# Mutations in a minibinder against a Stomatobaculum acetyltransferase

The surface covered by the binder ran across several strands of the target, ribosomal protein S18-alanine N-acetyltransferase from Stomatobaculum, and onto the adjoining helices and loops. It combined acidic side chains, arginines and patches of aromatic and aliphatic residues.

Target sequence: MSALPELRPAVAADLEAMAESERRCFPDPWSFRLLSDLLGSPYDSVFVLVSEDTLLGYVNVRVLGDEAELMRIAVVPEERGKRYGLTLLRAGLVEMCARGAEAATLEVRAGNAAAIRLYEKHGFLLAGRRKKYYENPVEDALIYWNRNLSVWKEEVTDA

Starting binder sequence: MDELLKEVKKIYPNLSQKMIKAFKHLVKKHEENGSFSDEEIIKEFKEMYEHQSKFEENHKPEPF

Here is the predicted structure of the unmutated complex.
Amino acid sequence: MSALPELRPAVAADLEAMAESERRCFPDPWSFRLLSDLLGSPYDSVFVLVSEDTLLGYVNVRVLGDEAELMRIAVVPEERGKRYGLTLLRAGLVEMCARGAEAATLEVRAGNAAAIRLYEKHGFLLAGRRKKYYENPVEDALIYWNRNLSVWKEEVTDA
Amino acid sequence: MDELLKEVKKIYPNLSQKMIKAFKHLVKKHEENGSFSDEEIIKEFKEMYEHQSKFEENHKPEPF
């Protein structure tokens, strides 16, 4: 039986793999420097999903005061369709709640039906639209809010 | 609070509602802890604001 993926906080050794995942996943990839800055940020949490030292994906959430943002989820292309995006989203929501956020927001490409369905199943409601917000290609963003993060409060975890 | 917010608005005249809310939350935490000076609150807020602003100038959130 192969090892199950491990979800853990990102460390500096993960940065090169994260930067590569960015180039493979997004038309406007985040730079190595931005990713490095996130690891030093008191406002950001970054978790990686790894299997046998191979990065499968990562999530970044940001909490300012009592409001959070889902900033990024990446799953490397060959590992899609295995529910790792769901795993990463739920880890992000738990972290937002653990950091004291009462609400979360996100922006998503209006044509990203799969992501939209995932968010709507996790308590996000459509709240707005930004015309021509994204590039490569030019596309509207939809704005979603989840205003009931308390359901993601960390339960007692058995050691 | 109102006087500190006025001072911060002199530094950043176009604060978004998001950042105003974050500032108020920061001041409230200081009041609960009972120890931060006005200068320390403003310094911490400037670091927060500049971190957020640097991201927004170059990047957009895009989960997935």

Helix 2 of the 64-residue binder faced the target's acidic Asp66, Glu67 and Glu69. Helix 3 lay against target Trp30, Leu34, Tyr43 and Leu64, and the C-terminal tail ran alongside the target strand from Leu70 to Ile73. All structures and binding outcomes described here were computational predictions, not measurements. Each design was made from, and compared with, the best one up to that point, called the parent.

## 1. K18L

K18L gave a poorer predicted binder than the starting design. Lys18, in binder helix 2, had formed a salt bridge with target Glu69, which uncharged leucine cannot do. That may explain the loss, although the variant could not be placed reliably on the target.

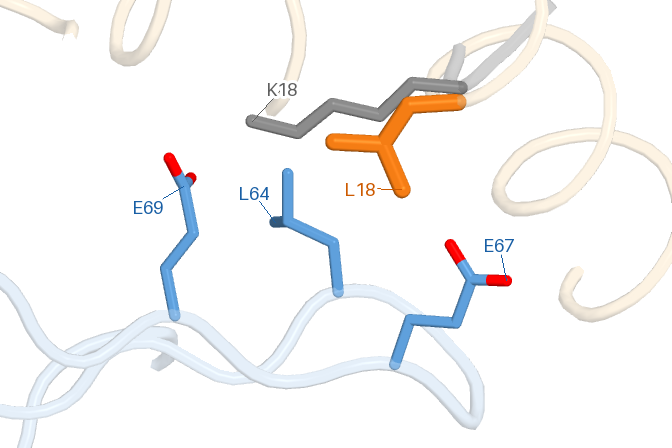
K18L overlaid on the parent's pose near target Leu64, Glu67 and Glu69, with the old side chain gray, the new one orange and target residues blue. Here and below, any dashes link polar atoms that lie close in one sampled model; the discussion ignores those that don't recur across predictions.

## 2. F64P

The predicted effect of F64P was negative. The binder's terminal Phe64 had rested against target Ile73, Gly85, Ala115, Leu118 and Tyr119, while its backbone hydrogen-bonded to Ile73 and Asn112. The variant's binding mode was uncertain, but proline lacks both the aromatic ring and a backbone NH, and either could have mattered.

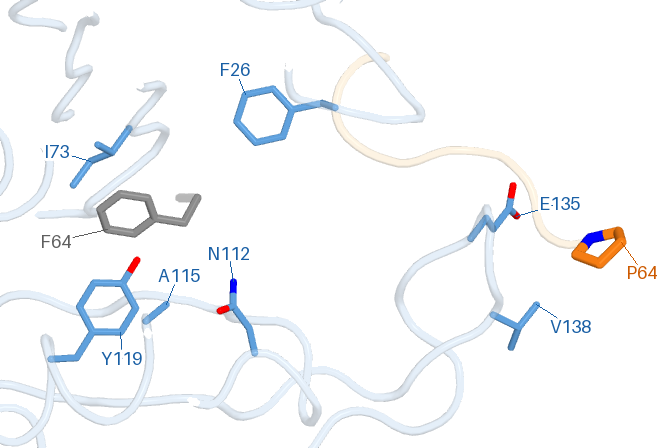
F64P overlaid on the parent's pose near target Ile73, Asn112 and Tyr119.

## 3. H25Y

H25Y left predicted binding about the same, and the parent was retained. At this helix 2 position, both histidine and tyrosine lay against target loop residues Gly65 and Asp66, suggesting that either ring could cover the turn.

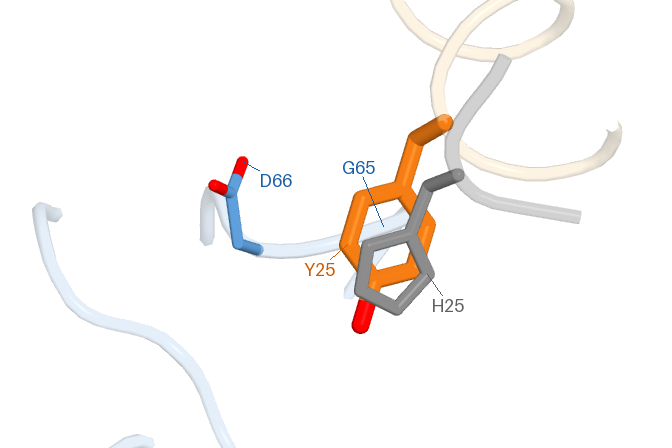
H25Y beside target Gly65 and Asp66.

## 4. F55V

F55V was expected to hurt binding. Phe55, in binder helix 3, had contacted target Trp30, Leu34, Arg62 and Met71. No dependable complex emerged for valine, which was probably too short to span this largely hydrophobic patch.

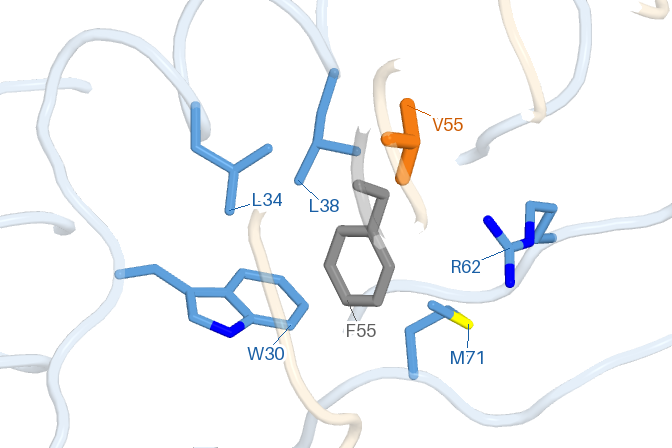
F55V among target Trp30, Leu34, Arg62 and Met71.

## 5. K21R/E31L/H51Y/F64P

K21R/E31L/H51Y/F64P was roughly level with the parent by the score and was not kept. Binder Arg21 retained the salt bridge to target Glu67 but not to Asp66, and position 31 had no stable target contact before or after. Binder Tyr51 preserved histidine's hydrogen bonds to target Ser41, Asp44 and Arg62 and added packing against them.

Binder Pro64 touched only target Ile73. Its neighbor Pro63 lost contacts with target Met71 and Arg72 and a hydrogen bond to Tyr119, while binder Glu62 gained a salt bridge to Arg72. Since F64P alone had been unfavorable, the other mutations apparently compensated for it.

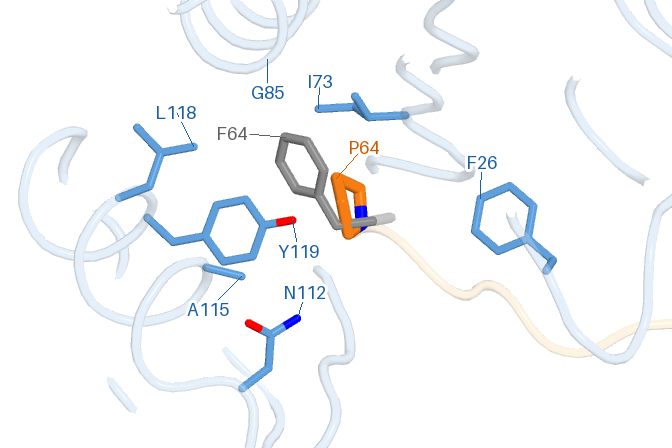
F64P with target Ile73, Ala115, Leu118 and Tyr119.

## 6. H51Y

H51Y alone produced a predicted gain, and this design became the parent. In binder helix 3, His51 had hydrogen-bonded to target Ser41, Asp44 and Arg62 and leaned on Tyr43. Tyrosine kept the bonds to Asp44 and Arg62 and fitted closely against all these residues. The larger ring seemed to fill this polar site better, outweighing the loss of the Ser41 bond and of binder Phe55's contact with target Arg62.

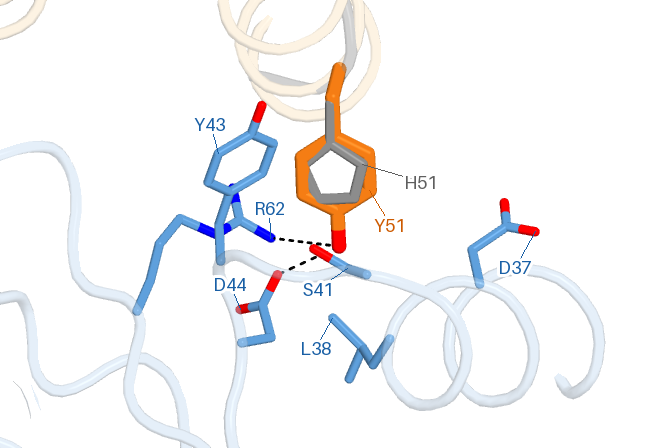
H51Y among target Ser41, Tyr43, Asp44 and Arg62.

## 7. M48I

M48I caused a large predicted loss. Met48, in binder helix 3, had nestled against target Tyr43 and Leu64. Isoleucine is also hydrophobic, but it branches near the backbone and may have lacked methionine's reach and flexibility. Its own contacts could not be established.

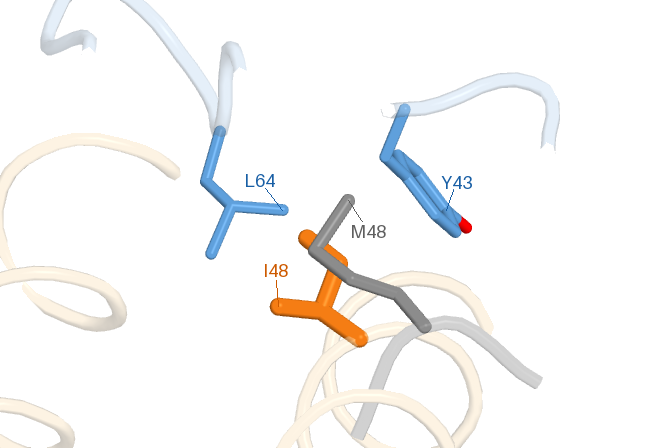
M48I beside target Tyr43 and Leu64.

## 8. M48Y/P63D

M48Y/P63D was far inferior by the score, and its placement was unreliable. A bulky ring replaced the binder methionine next to target Tyr43 and Leu64. In the tail, Pro63 had lain against target Leu70, Met71, Arg72 and Tyr119, where aspartate would bring charge into largely nonpolar surroundings. Either mutation, or both, could have been responsible.

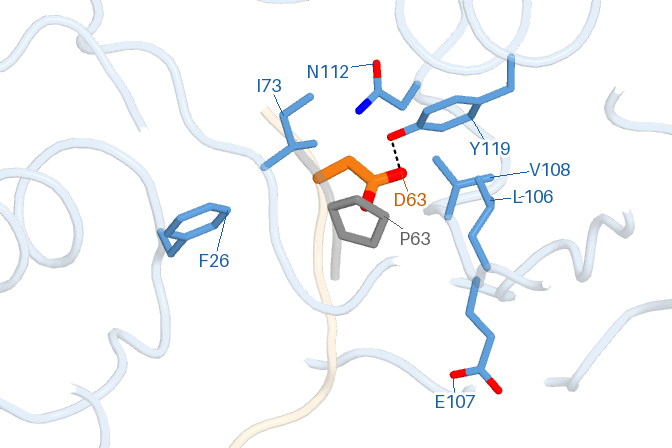
P63D near target Ile73, Leu106, Glu107 and Tyr119.

## 9. F64V

With F64V, the design was a poorer predicted binder. Valine retains the backbone NH that proline lacks, yet it too gave no trustworthy complex. This suggested that the terminal phenyl ring itself mattered, probably by reaching target Ala115, Leu118 and Tyr119.

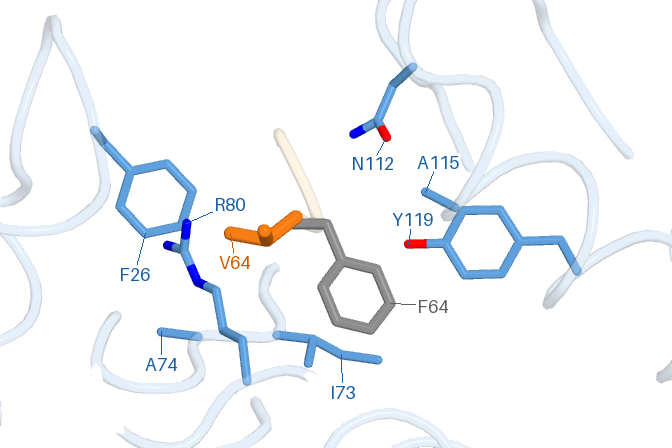
F64V near target Ile73, Asn112, Ala115 and Tyr119.

## 10. H25Y/K60G/E62W/P63F

The predicted effect of H25Y/K60G/E62W/P63F was strongly negative. In the parent's tail, Lys60 had hydrogen-bonded to the backbone of target Tyr133, Glu62 had formed a salt bridge with target Arg109, and Pro63 had fitted between the target strand and Tyr119. The variant's contacts were unresolved. Because H25Y alone had been neutral, lost charges and added bulk in the tail were the likelier causes.

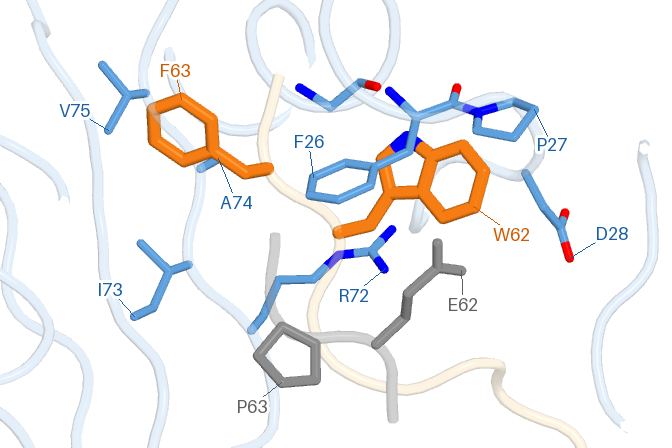
P63F and E62W overlaid on the parent's pose near target Phe26, Arg72 and Ile73.

## 11. K21D/F55V/H59Y/E62I

K21D/F55V/H59Y/E62I made a much poorer predicted binder, with no well-defined position on the target. Aspartate reversed the charge of binder Lys21, which had paired with target Asp66 and Glu67, and Ile62 could not pair with target Arg109. F55V had already been unfavorable alone, while H59Y altered a contact with target Leu34. The individual contributions could not be separated.

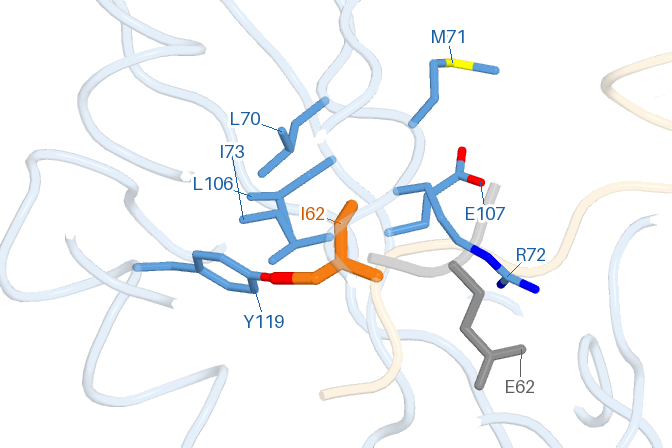
E62I near target Met71, Arg72, Glu107 and Tyr119.

## 12. E47P

E47P was superior by the score and was carried forward. Both glutamate and proline at this helix 3 position only grazed target Tyr43, and binder Lys21 lost its salt bridge to target Asp66. The contacts did not explain the gain, which was unusual given proline's tendency to disrupt helices.

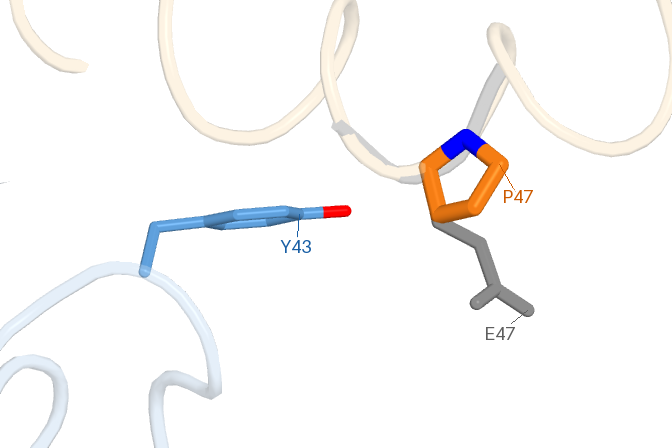
E47P beside target Tyr43.

## 13. E62G

A predicted loss followed E62G. Binder Glu62 had made backbone hydrogen bonds to target Met71 and Arg72, a salt bridge to Arg109 and contact with Tyr134. Glycine merely brushed Arg72 and Tyr134, and binder Phe64 lost contact with target Leu118. Removing the side chain probably loosened the tail, since even the backbone bonds at this position disappeared.

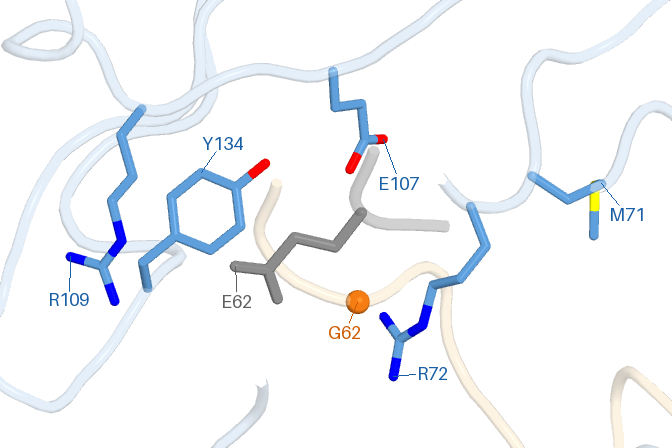
E62G with target Met71, Arg72, Arg109 and Tyr134.

## 14. K21R/S37N

K21R/S37N was expected to help binding, and both mutations entered the parent. Binder Lys21 had by now only marginal contact with target Glu67 and Trp145. Arginine, with its longer reach and flat guanidinium group, lay against both and formed a salt bridge with Glu67. Binder loop position 37 had no persistent target contact in either form, so K21R was the more plausible contributor, though it was not tested alone.

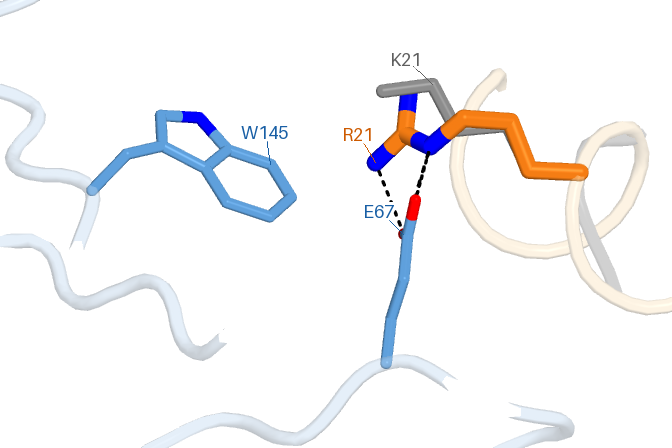
K21R beside target Glu67 and Trp145.

## 15. K60M/E62Y

K60M/E62Y was inferior to the parent by the score. Binder Met60 touched target Leu34, giving up lysine's hydrogen bond to the Tyr133 backbone. Binder Tyr62 made only glancing contacts, without glutamate's backbone bonds or its salt bridge to target Arg109. Binder Pro61 also lost its hydrogen bond to target Tyr134, and binder Lys18 its salt bridge to target Glu107. The charged pair had probably helped hold the tail in place.

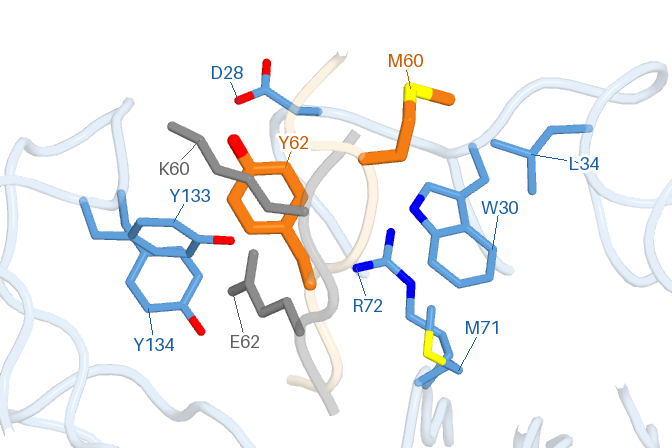
E62Y and K60M with target Leu34, Arg72, Tyr133 and Tyr134.

## 16. E7K/M19L/H25Y/E40A

E7K/M19L/H25Y/E40A yielded a better predicted binder, which became the parent. Binder Tyr25 covered target Gly65 and Asp66 as histidine had. Binder positions 7, 19 and 40, in helices 1, 2 and 3 respectively, made no lasting target contact before or after. The contacts thus left the gain unexplained, although an effect on the binder's own fold or charge was possible.

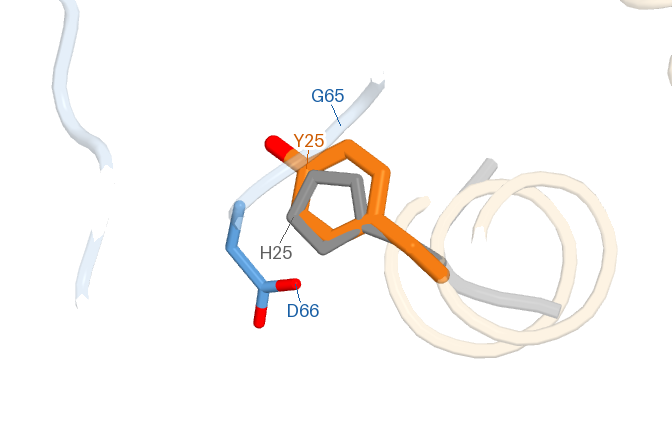
H25Y next to target Gly65 and Asp66.

## 17. E62D

E62D had a negative predicted effect. Binder Asp62 kept the backbone bonds and the salt bridge to target Arg109, but lost glutamate's packing against Arg109 and its salt bridge to Arg72. Binder Lys18 also lost packing against target Glu69. Charge alone appeared insufficient, with glutamate's extra methylene probably helping it reach both arginines.

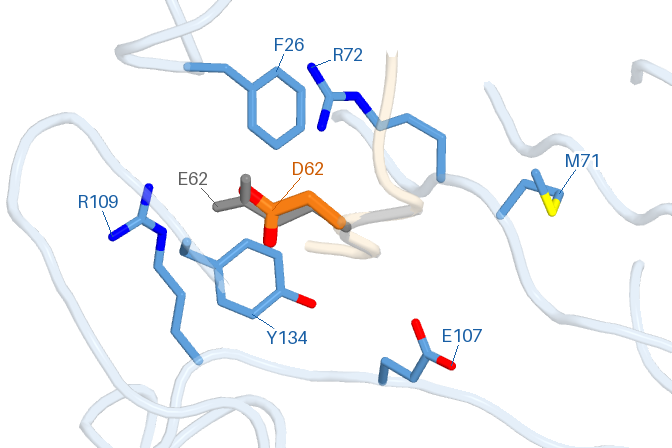
E62D with target Met71, Arg72, Arg109 and Tyr134.

## 18. F64R

F64R resulted in a predicted loss. Binder Arg64 preserved the backbone bonds to target Ile73 and Asn112, but its side chain left phenylalanine's pocket to lie against target Phe26, close to the like charge of Arg80. Binder Pro63 also lost its hydrogen bond to target Tyr119. Repulsion and the vacated pocket presumably outweighed the tail's new contacts.

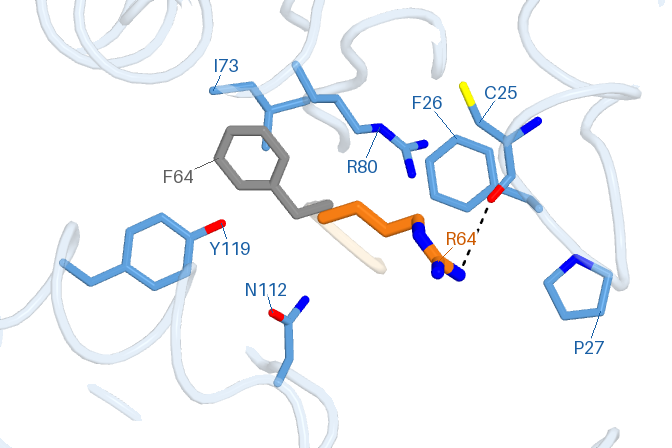
F64R near target Phe26, Ile73, Arg80 and Asn112.

## The final design and the target's preferences

Design 16 was the best overall, a far better predicted binder than the start, with a confidently modelled interface. It carried E7K/M19L/K21R/H25Y/S37N/E40A/E47P/H51Y.

Final binder sequence: MDELLKKVKKIYPNLSQKLIRAFKYLVKKHEENGSFNDEAIIKEFKPMYEYQSKFEENHKPEPF

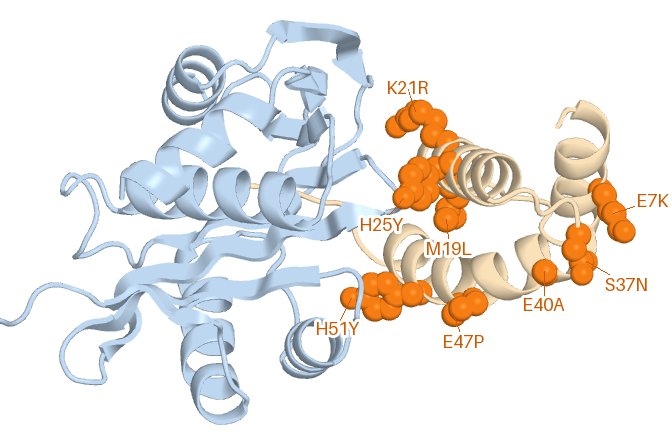
The final complex, with the target pale blue, the binder pale orange and side chains that differ from the start as orange spheres.

In binder helix 2, the predictions favored positive side chains facing the target's acidic patch: Lys18 for Glu69 and Glu107, and Arg21 for Glu67 and the nearby Trp145. Position 25 accepted histidine or tyrosine. In helix 3, they favored flexible Met48 against target Tyr43 and Leu64, a hydrogen-bonding Tyr51 at target Asp44 and Arg62, and aromatic Phe55 over target Trp30, Leu34 and Met71. Binder Pro47 was also preferred, for reasons that remained unclear.

In the tail, the predictions favored the original residues, with backbone hydrogen bonds to target Met71 and Ile73. Binder Glu62 supplied an acid long enough for target Arg72 and Arg109, and Phe64 a nonpolar ring for the pocket at target Ala115, Leu118 and Tyr119. Binder Lys60 and Pro63 also seemed worth keeping, although they were changed only in combinations. The predictions argued against removing helix 2's interfacial positive charges, placing β-branched residues at positions 48, 55 or 64, shortening or neutralizing Glu62, and ending the chain with proline or arginine.